# Nanobody variants against a YCII-related domain-containing protein

Target, a YCII-related domain-containing protein: MREYIYILKLIPRLHEEKNWTEKDEGLVRDHFVRLKEYCDEGKVITAGKTDREDDKGFGIVVFKEENDEKAEEFMKEDPAVKHGIMTAEVFSYKTALRSEK

Starting nanobody, numbered sequentially along the chain: QVQLVESGGGLVQPGGSLRLSCAASGFTISDYLMTWVRQAPGKGPEWIADIYPSGAILRDDSTKGRFTISRDNAKNTLYLQMTSLKPEDTALYYCTAIKLPKSNWMIATYYRGPGTQVTVSS

Modelled complex:
Amino acid sequence: MREYIYILKLIPRLHEEKNWTEKDEGLVRDHFVRLKEYCDEGKVITAGKTDREDDKGFGIVVFKEENDEKAEEFMKEDPAVKHGIMTAEVFSYKTALRSEK
Amino acid sequence: QVQLVESGGGLVQPGGSLRLSCAASGFTISDYLMTWVRQAPGKGPEWIADIYPSGAILRDDSTKGRFTISRDNAKNTLYLQMTSLKPEDTALYYCTAIKLPKSNWMIATYYRGPGTQVTVSS
Repeated sequence: MREYIYILKLIPRLHEEKNWTEKDEGLVRDHFVRLKEYCDEGKVITAGKTDREDDKGFGIVVFKEENDEKAEEFMKEDPAVKHGIMTAEVFSYKTALRSEK
Repeated sequence: QVQLVESGGGLVQPGGSLRLSCAASGFTISDYLMTWVRQAPGKGPEWIADIYPSGAILRDDSTKGRFTISRDNAKNTLYLQMTSLKPEDTALYYCTAIKLPKSNWMIATYYRGPGTQVTVSS
């Protein structure tokens, strides 16, 4: 198993709070639930986001996968990516430090 | 303490009906996206229906005419009315609650119940 990170960005429509629909919220629910389940299993190591919603905002998902092809598939099956409310790019990754506290 | 507790499952014959309940404590369900999900042995989770804080409902097409989600805010309880049950409806049924602030799309309050078993068998 190798480590990977995928970087997420909200599409510009969702940078403004007034533009969110209930369908968008449901896709974020699906995205979050999927990440939580994989995190509980140990496949997702950590996930988070910057505390901003503009063009400099982004989320991260650090995860384990067998190879680059599988890692790209894992990223593309994220409901937010698949249904087009976020864009994403995946990179191979190495966790150098992790706090135990 | 926050809890979601499902009830109303059991053994039922094909064509039968059940009403599942999901009683919530420690939070107000009308503030949350409430969802019914089912999971059969050896299968992934299958979304059934949502009810949003606004009262809007989304349902899965395959069960749309047979299953109805509702809530009673005074009792803080979510319901799933199931009719015309089939053997393929056999699964563990559970509810979830999510409150997502739009500005924090990866950080969520998320609760899930332990589920109630529904078995449809002749």

All structures and binding effects described here were computed, not measured.

## N104R

The swap put arginine in place of CDR3's N104, which grazed the target's K49, D51 and E53. Next to the parent sequence, the mutant was predicted to bind worse. It gave no reliable pose, so the cause was unclear, though a long cation may have been unwelcome beside K49.

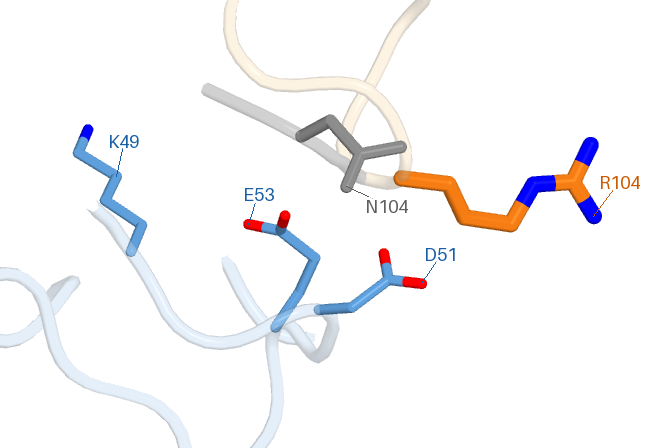
N104R with target K49, D51 and E53, showing the old side chain in gray, the new one in orange and target residues in blue. Only one of the repeated predictions is pictured each time, with dashes for its possible hydrogen bonds; the text follows the consensus of the predictions, so the two can differ.

## Y52F

In CDR2, Y52 lay against target E22 and hydrogen-bonded to its backbone. Carrying Y52F, the binder was expected to attach far more firmly, and this became the parent sequence. F52 rested on target E22 and E25. Losing the hydroxyl may have let the ring settle against the carbon portions of both glutamates.

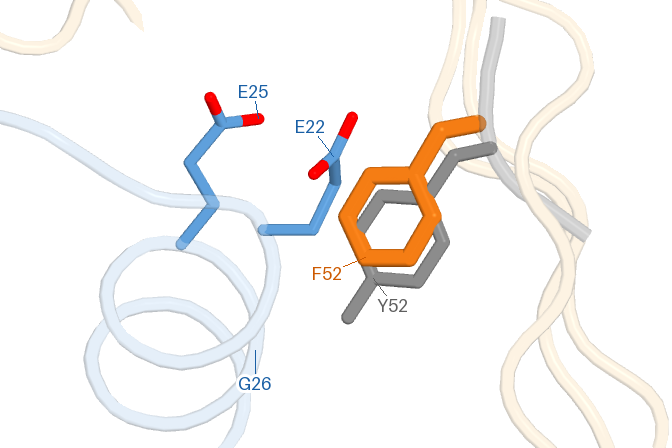
Y52F with target E22, E25 and G26.

## L33I

CDR1's L33 leaned on target R29. The binder bearing L33I was modelled to engage less tightly than the parent sequence. I33 only brushed target E25 and R29, while binder W105 and M106 lost contact with target V28 and A47, respectively. Branching nearer the backbone probably spoiled the fit.

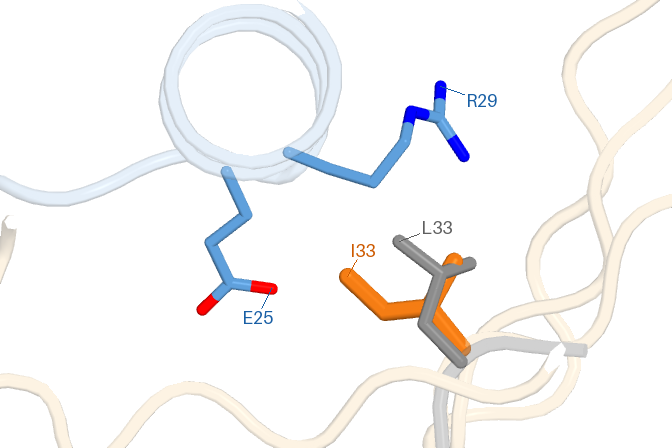
L33I with target E25 and R29.

## T35L

T35, also in CDR1, hydrogen-bonded to target R29. The T35L swap sharply reduced predicted affinity. No dependable pose emerged, but leucine is larger and has no hydroxyl, so it presumably deprived the arginine of a polar partner.

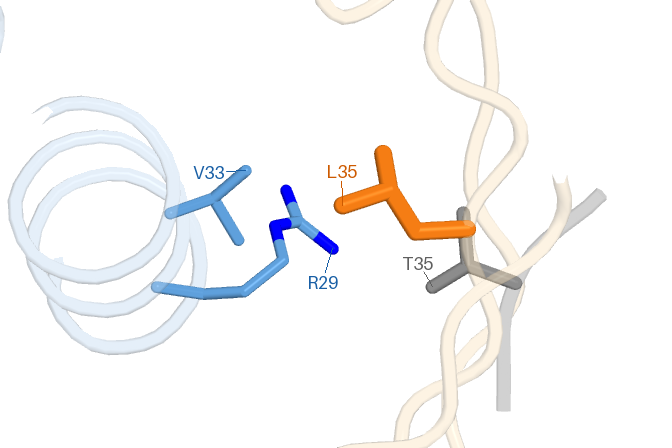
T35L with target R29 and V33.

## D50N

CDR2's D50 formed a salt bridge with target R29. D50N was predicted to strongly disfavor complex formation, and the mutant could not be placed with certainty. Asparagine keeps roughly the same shape, which suggested that the negative charge was what mattered.

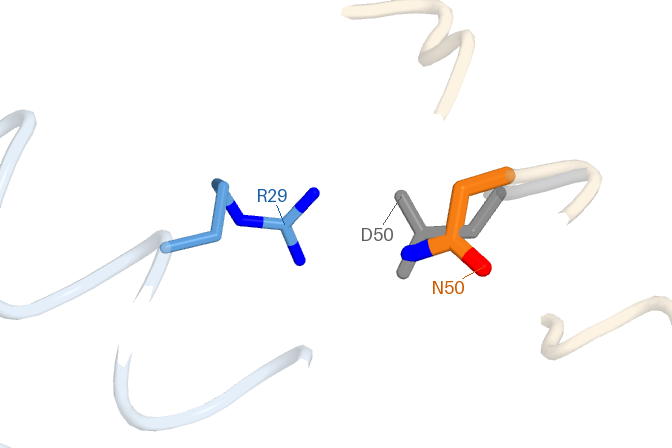
D50N with target R29, the mutant laid onto the parent's pose.

## F52W

This swap enlarged the CDR2 ring resting on target E22 and E25. Relative to the parent sequence, F52W greatly weakened the computed association and left the pose uncertain. Phenylalanine had outperformed both tyrosine and tryptophan, perhaps because the site had little room for more than a plain ring.

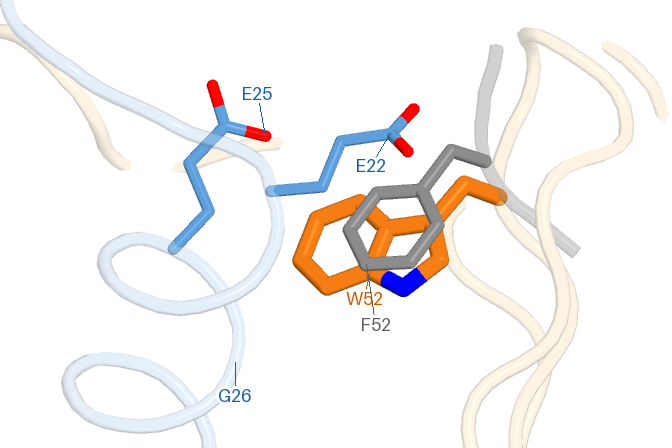
F52W with target E22, E25 and G26.

## W105E

CDR3's W105 nestled among target L8, L10, V28, K49, F58, G59 and M86 and hydrogen-bonded to E53. Next to the parent sequence, the W105E mutant was predicted to bind far worse. No convincing pose was found. Glutamate probably could not fill this largely hydrophobic pocket, and burying its charge would be costly.

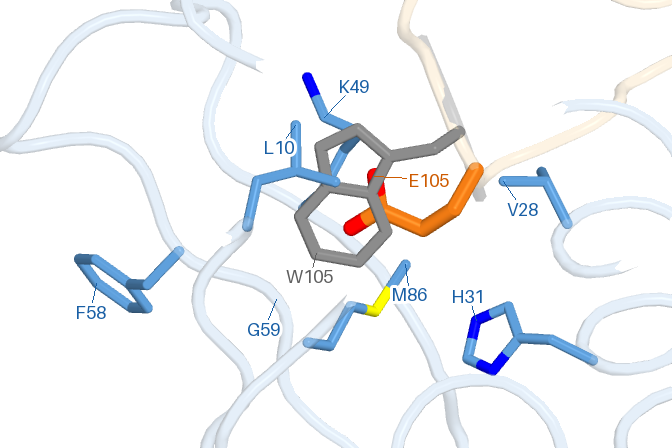
W105E with target L10, V28, H31, K49, F58, G59 and M86.

## M106F

M106 in CDR3 lay along target A47, G48 and K49. Carrying M106F, the binder was expected to attach much less firmly. F106 found no lasting contact, and the binder shifted: its Q39 reached target E41 and its P45 met E37 and Y38, while its L100 left target V28 and its K102 left E17 and W20. A rigid ring apparently could not fit where flexible methionine had.

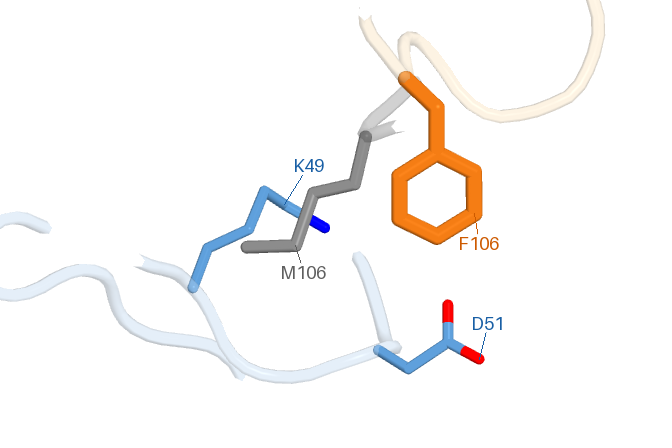
M106F with target K49 and D51, the old binder laid onto the new pose.

## T35E

Here glutamate replaced the CDR1 threonine that hydrogen-bonded to target R29. The binder bearing T35E was modelled to engage far less tightly than the parent sequence. In a shifted pose, E35 paired with target K36 and sat near the like-charged D40. Binder D50 and I98 lost target R29, and binder F52 moved from target E22 to V33. Together with T35L, this suggested that the position needed a small polar side chain.

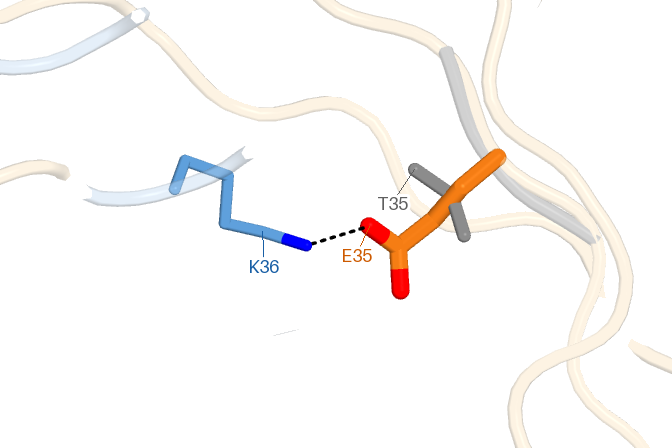
T35E with target K36, the old binder laid onto the new pose.

## I98F

CDR3's I98 touched R29 and F32 on a target helix. The I98F swap enhanced predicted affinity and was carried forward. F98 kept both partners, although binder K102 lost contact with target W20. The flat ring plausibly offered more surface to the arginine and its aromatic neighbor.

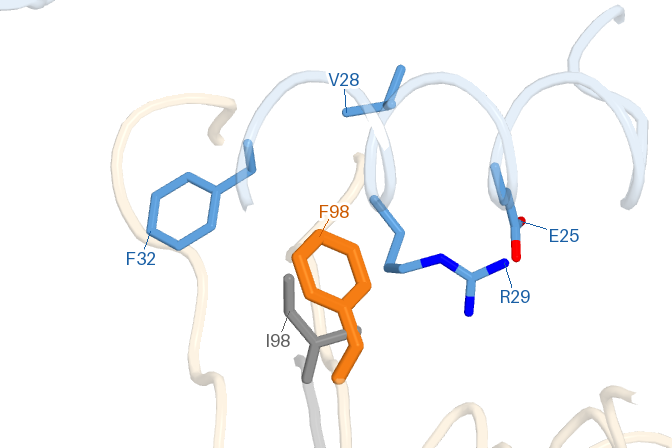
I98F with target E25, V28, R29 and F32.

## S103H

S103 in CDR3 made only glancing contact with target E17. S103H was predicted to leave complex formation about unchanged, so serine stayed. H103 hydrogen-bonded to the backbone of target E17 and lay against E17 and E53, while binder M106 picked up target L35. The added contacts brought no evident gain, for reasons they did not reveal.

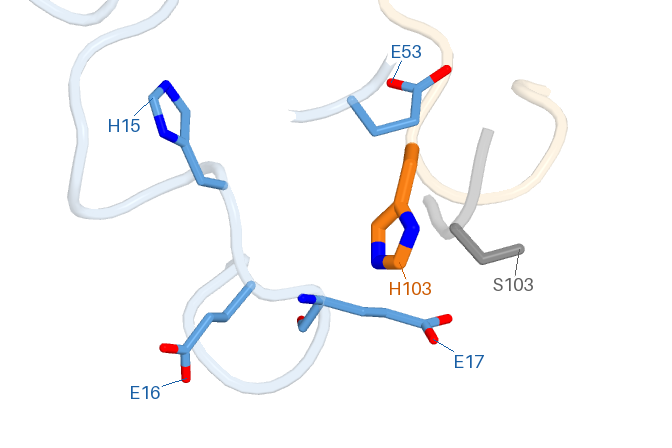
S103H with target H15, E16, E17 and E53, the old binder laid onto the new pose.

## F98D

Aspartate replaced the CDR3 ring lying against target R29 and F32. Relative to the parent sequence, F98D severely weakened the computed association, with no trustworthy pose. An acid near arginine might seem attractive, but the order of phenylalanine, then isoleucine, then aspartate implied a need for hydrophobic bulk.

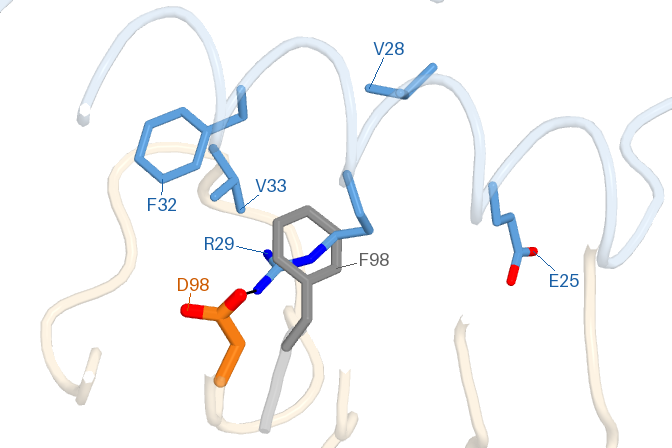
F98D with target E25, V28, R29, F32 and V33.

## L100F

CDR3's L100 contacted target V28. Next to the parent sequence, the L100F mutant was predicted to bind better, and it became the new parent. F100 spanned target W20, E25 and V28. Binder F98 gained target V28 as W105 lost it, and binder K102 regained target W20. The larger ring likely filled space that leucine had left open.

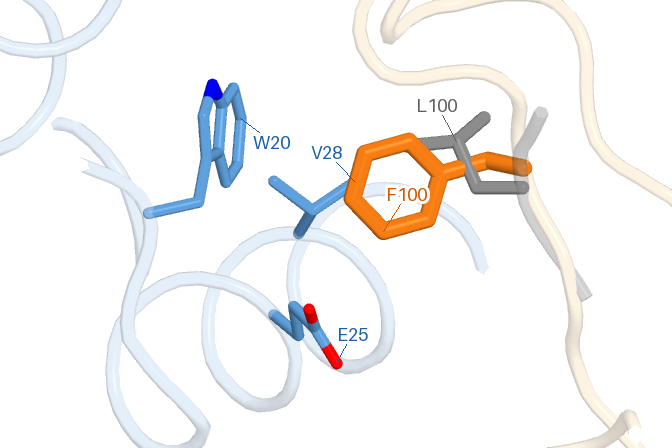
L100F with target W20, E25 and V28.

## F100Y

This swap added a hydroxyl to the CDR3 ring touching target W20, E25 and V28. Carrying F100Y, the binder was expected to attach less firmly. Y100 kept W20 and V28, but both it and binder K102 stopped packing against target E25. The hydroxyl may have been hard to accommodate in these mostly nonpolar surroundings.

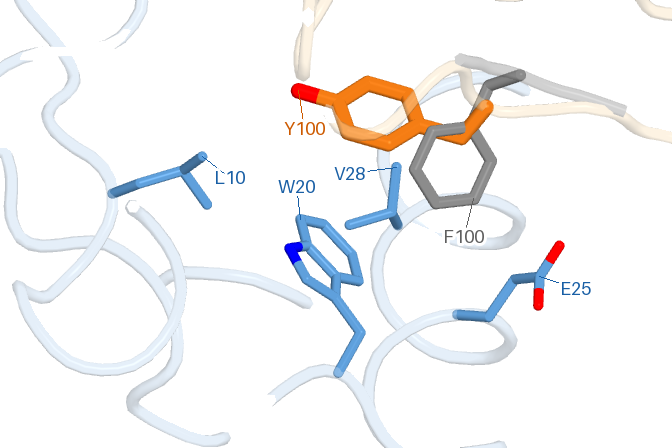
F100Y with target L10, W20, E25 and V28.

## Y110F

Y110 in CDR3 covered target F32, V33 and K36. The binder bearing Y110F was modelled to engage about as tightly as the parent sequence, and tyrosine was retained. F110 kept V33 and K36 but not F32, while binder R112 gained a salt bridge to target E37. The hydroxyl appeared dispensable.

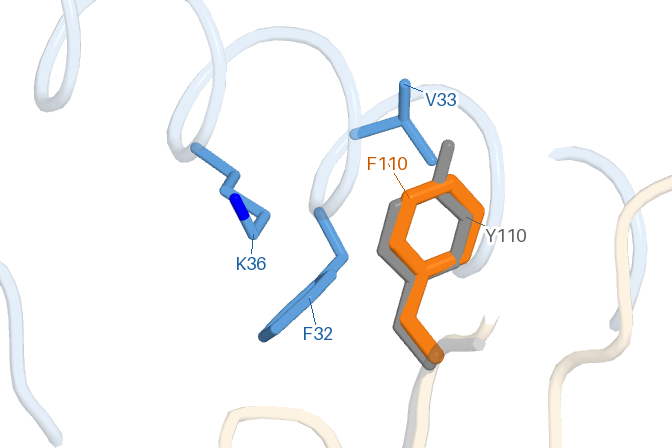
Y110F with target F32, V33 and K36.

## K102I

CDR3's K102 lay against target E17, W20 and E25 and formed a salt bridge with E25. The K102I swap was roughly neutral for predicted affinity and was not kept. I102 still touched E17 and W20, and binder M106 gained target L8. The salt bridge may have contributed little, or nonpolar packing may have offset its loss.

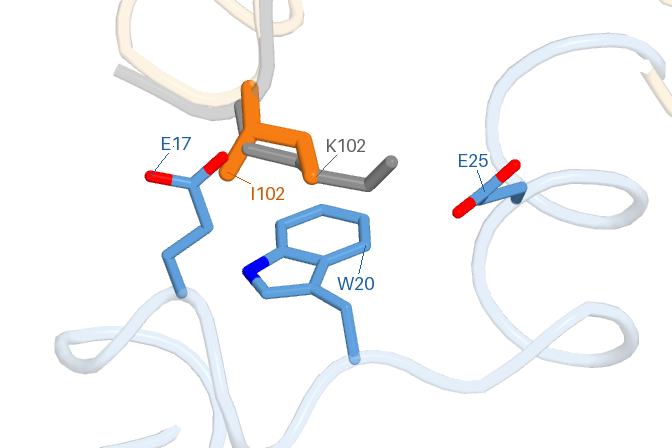
K102I with target E17, W20 and E25.

## Y52F, I98F and L100F together

The best design overall carried these three swaps. It was predicted to bind far better than the starting nanobody, with a confidently modelled interface.

Final sequence: QVQLVESGGGLVQPGGSLRLSCAASGFTISDYLMTWVRQAPGKGPEWIADIFPSGAILRDDSTKGRFTISRDNAKNTLYLQMTSLKPEDTALYYCTAFKFPKSNWMIATYYRGPGTQVTVSS

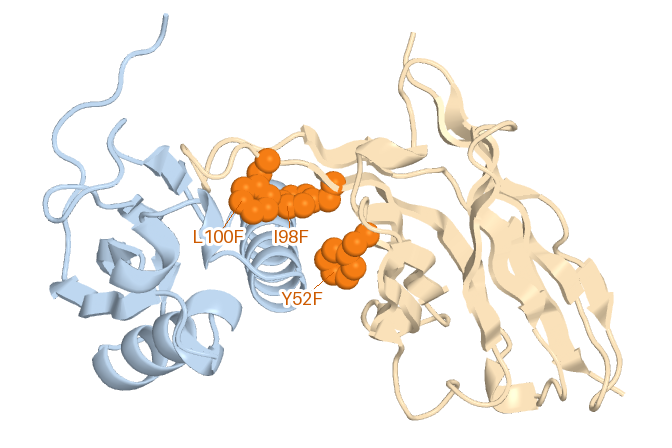
The final complex, with the target in pale blue, the binder in pale orange and the side chains changed by Y52F, I98F and L100F as orange spheres.

## What this target wants from a binder

The predictions favored phenylalanine at binder positions 52, 98 and 100, against target W20 and the helical surface from E22 to F32. Around target R29, they favored a leucine at binder position 33, a small hydrogen-bonding threonine at 35 and a negative charge at 50. Against the target's strands, they favored the binder's bulky W105 and flexible M106. Binder positions 102, 103 and 110 each tolerated the one alternative tried.

The predictions argued against a ring hydroxyl at binder positions 52 and 100, acids at the hydrophobic positions 98 and 105, and larger side chains at 35, 52, 104 and 106. Overall, they favored close-fitting nonpolar rings, with the polar partners of target R29 left intact.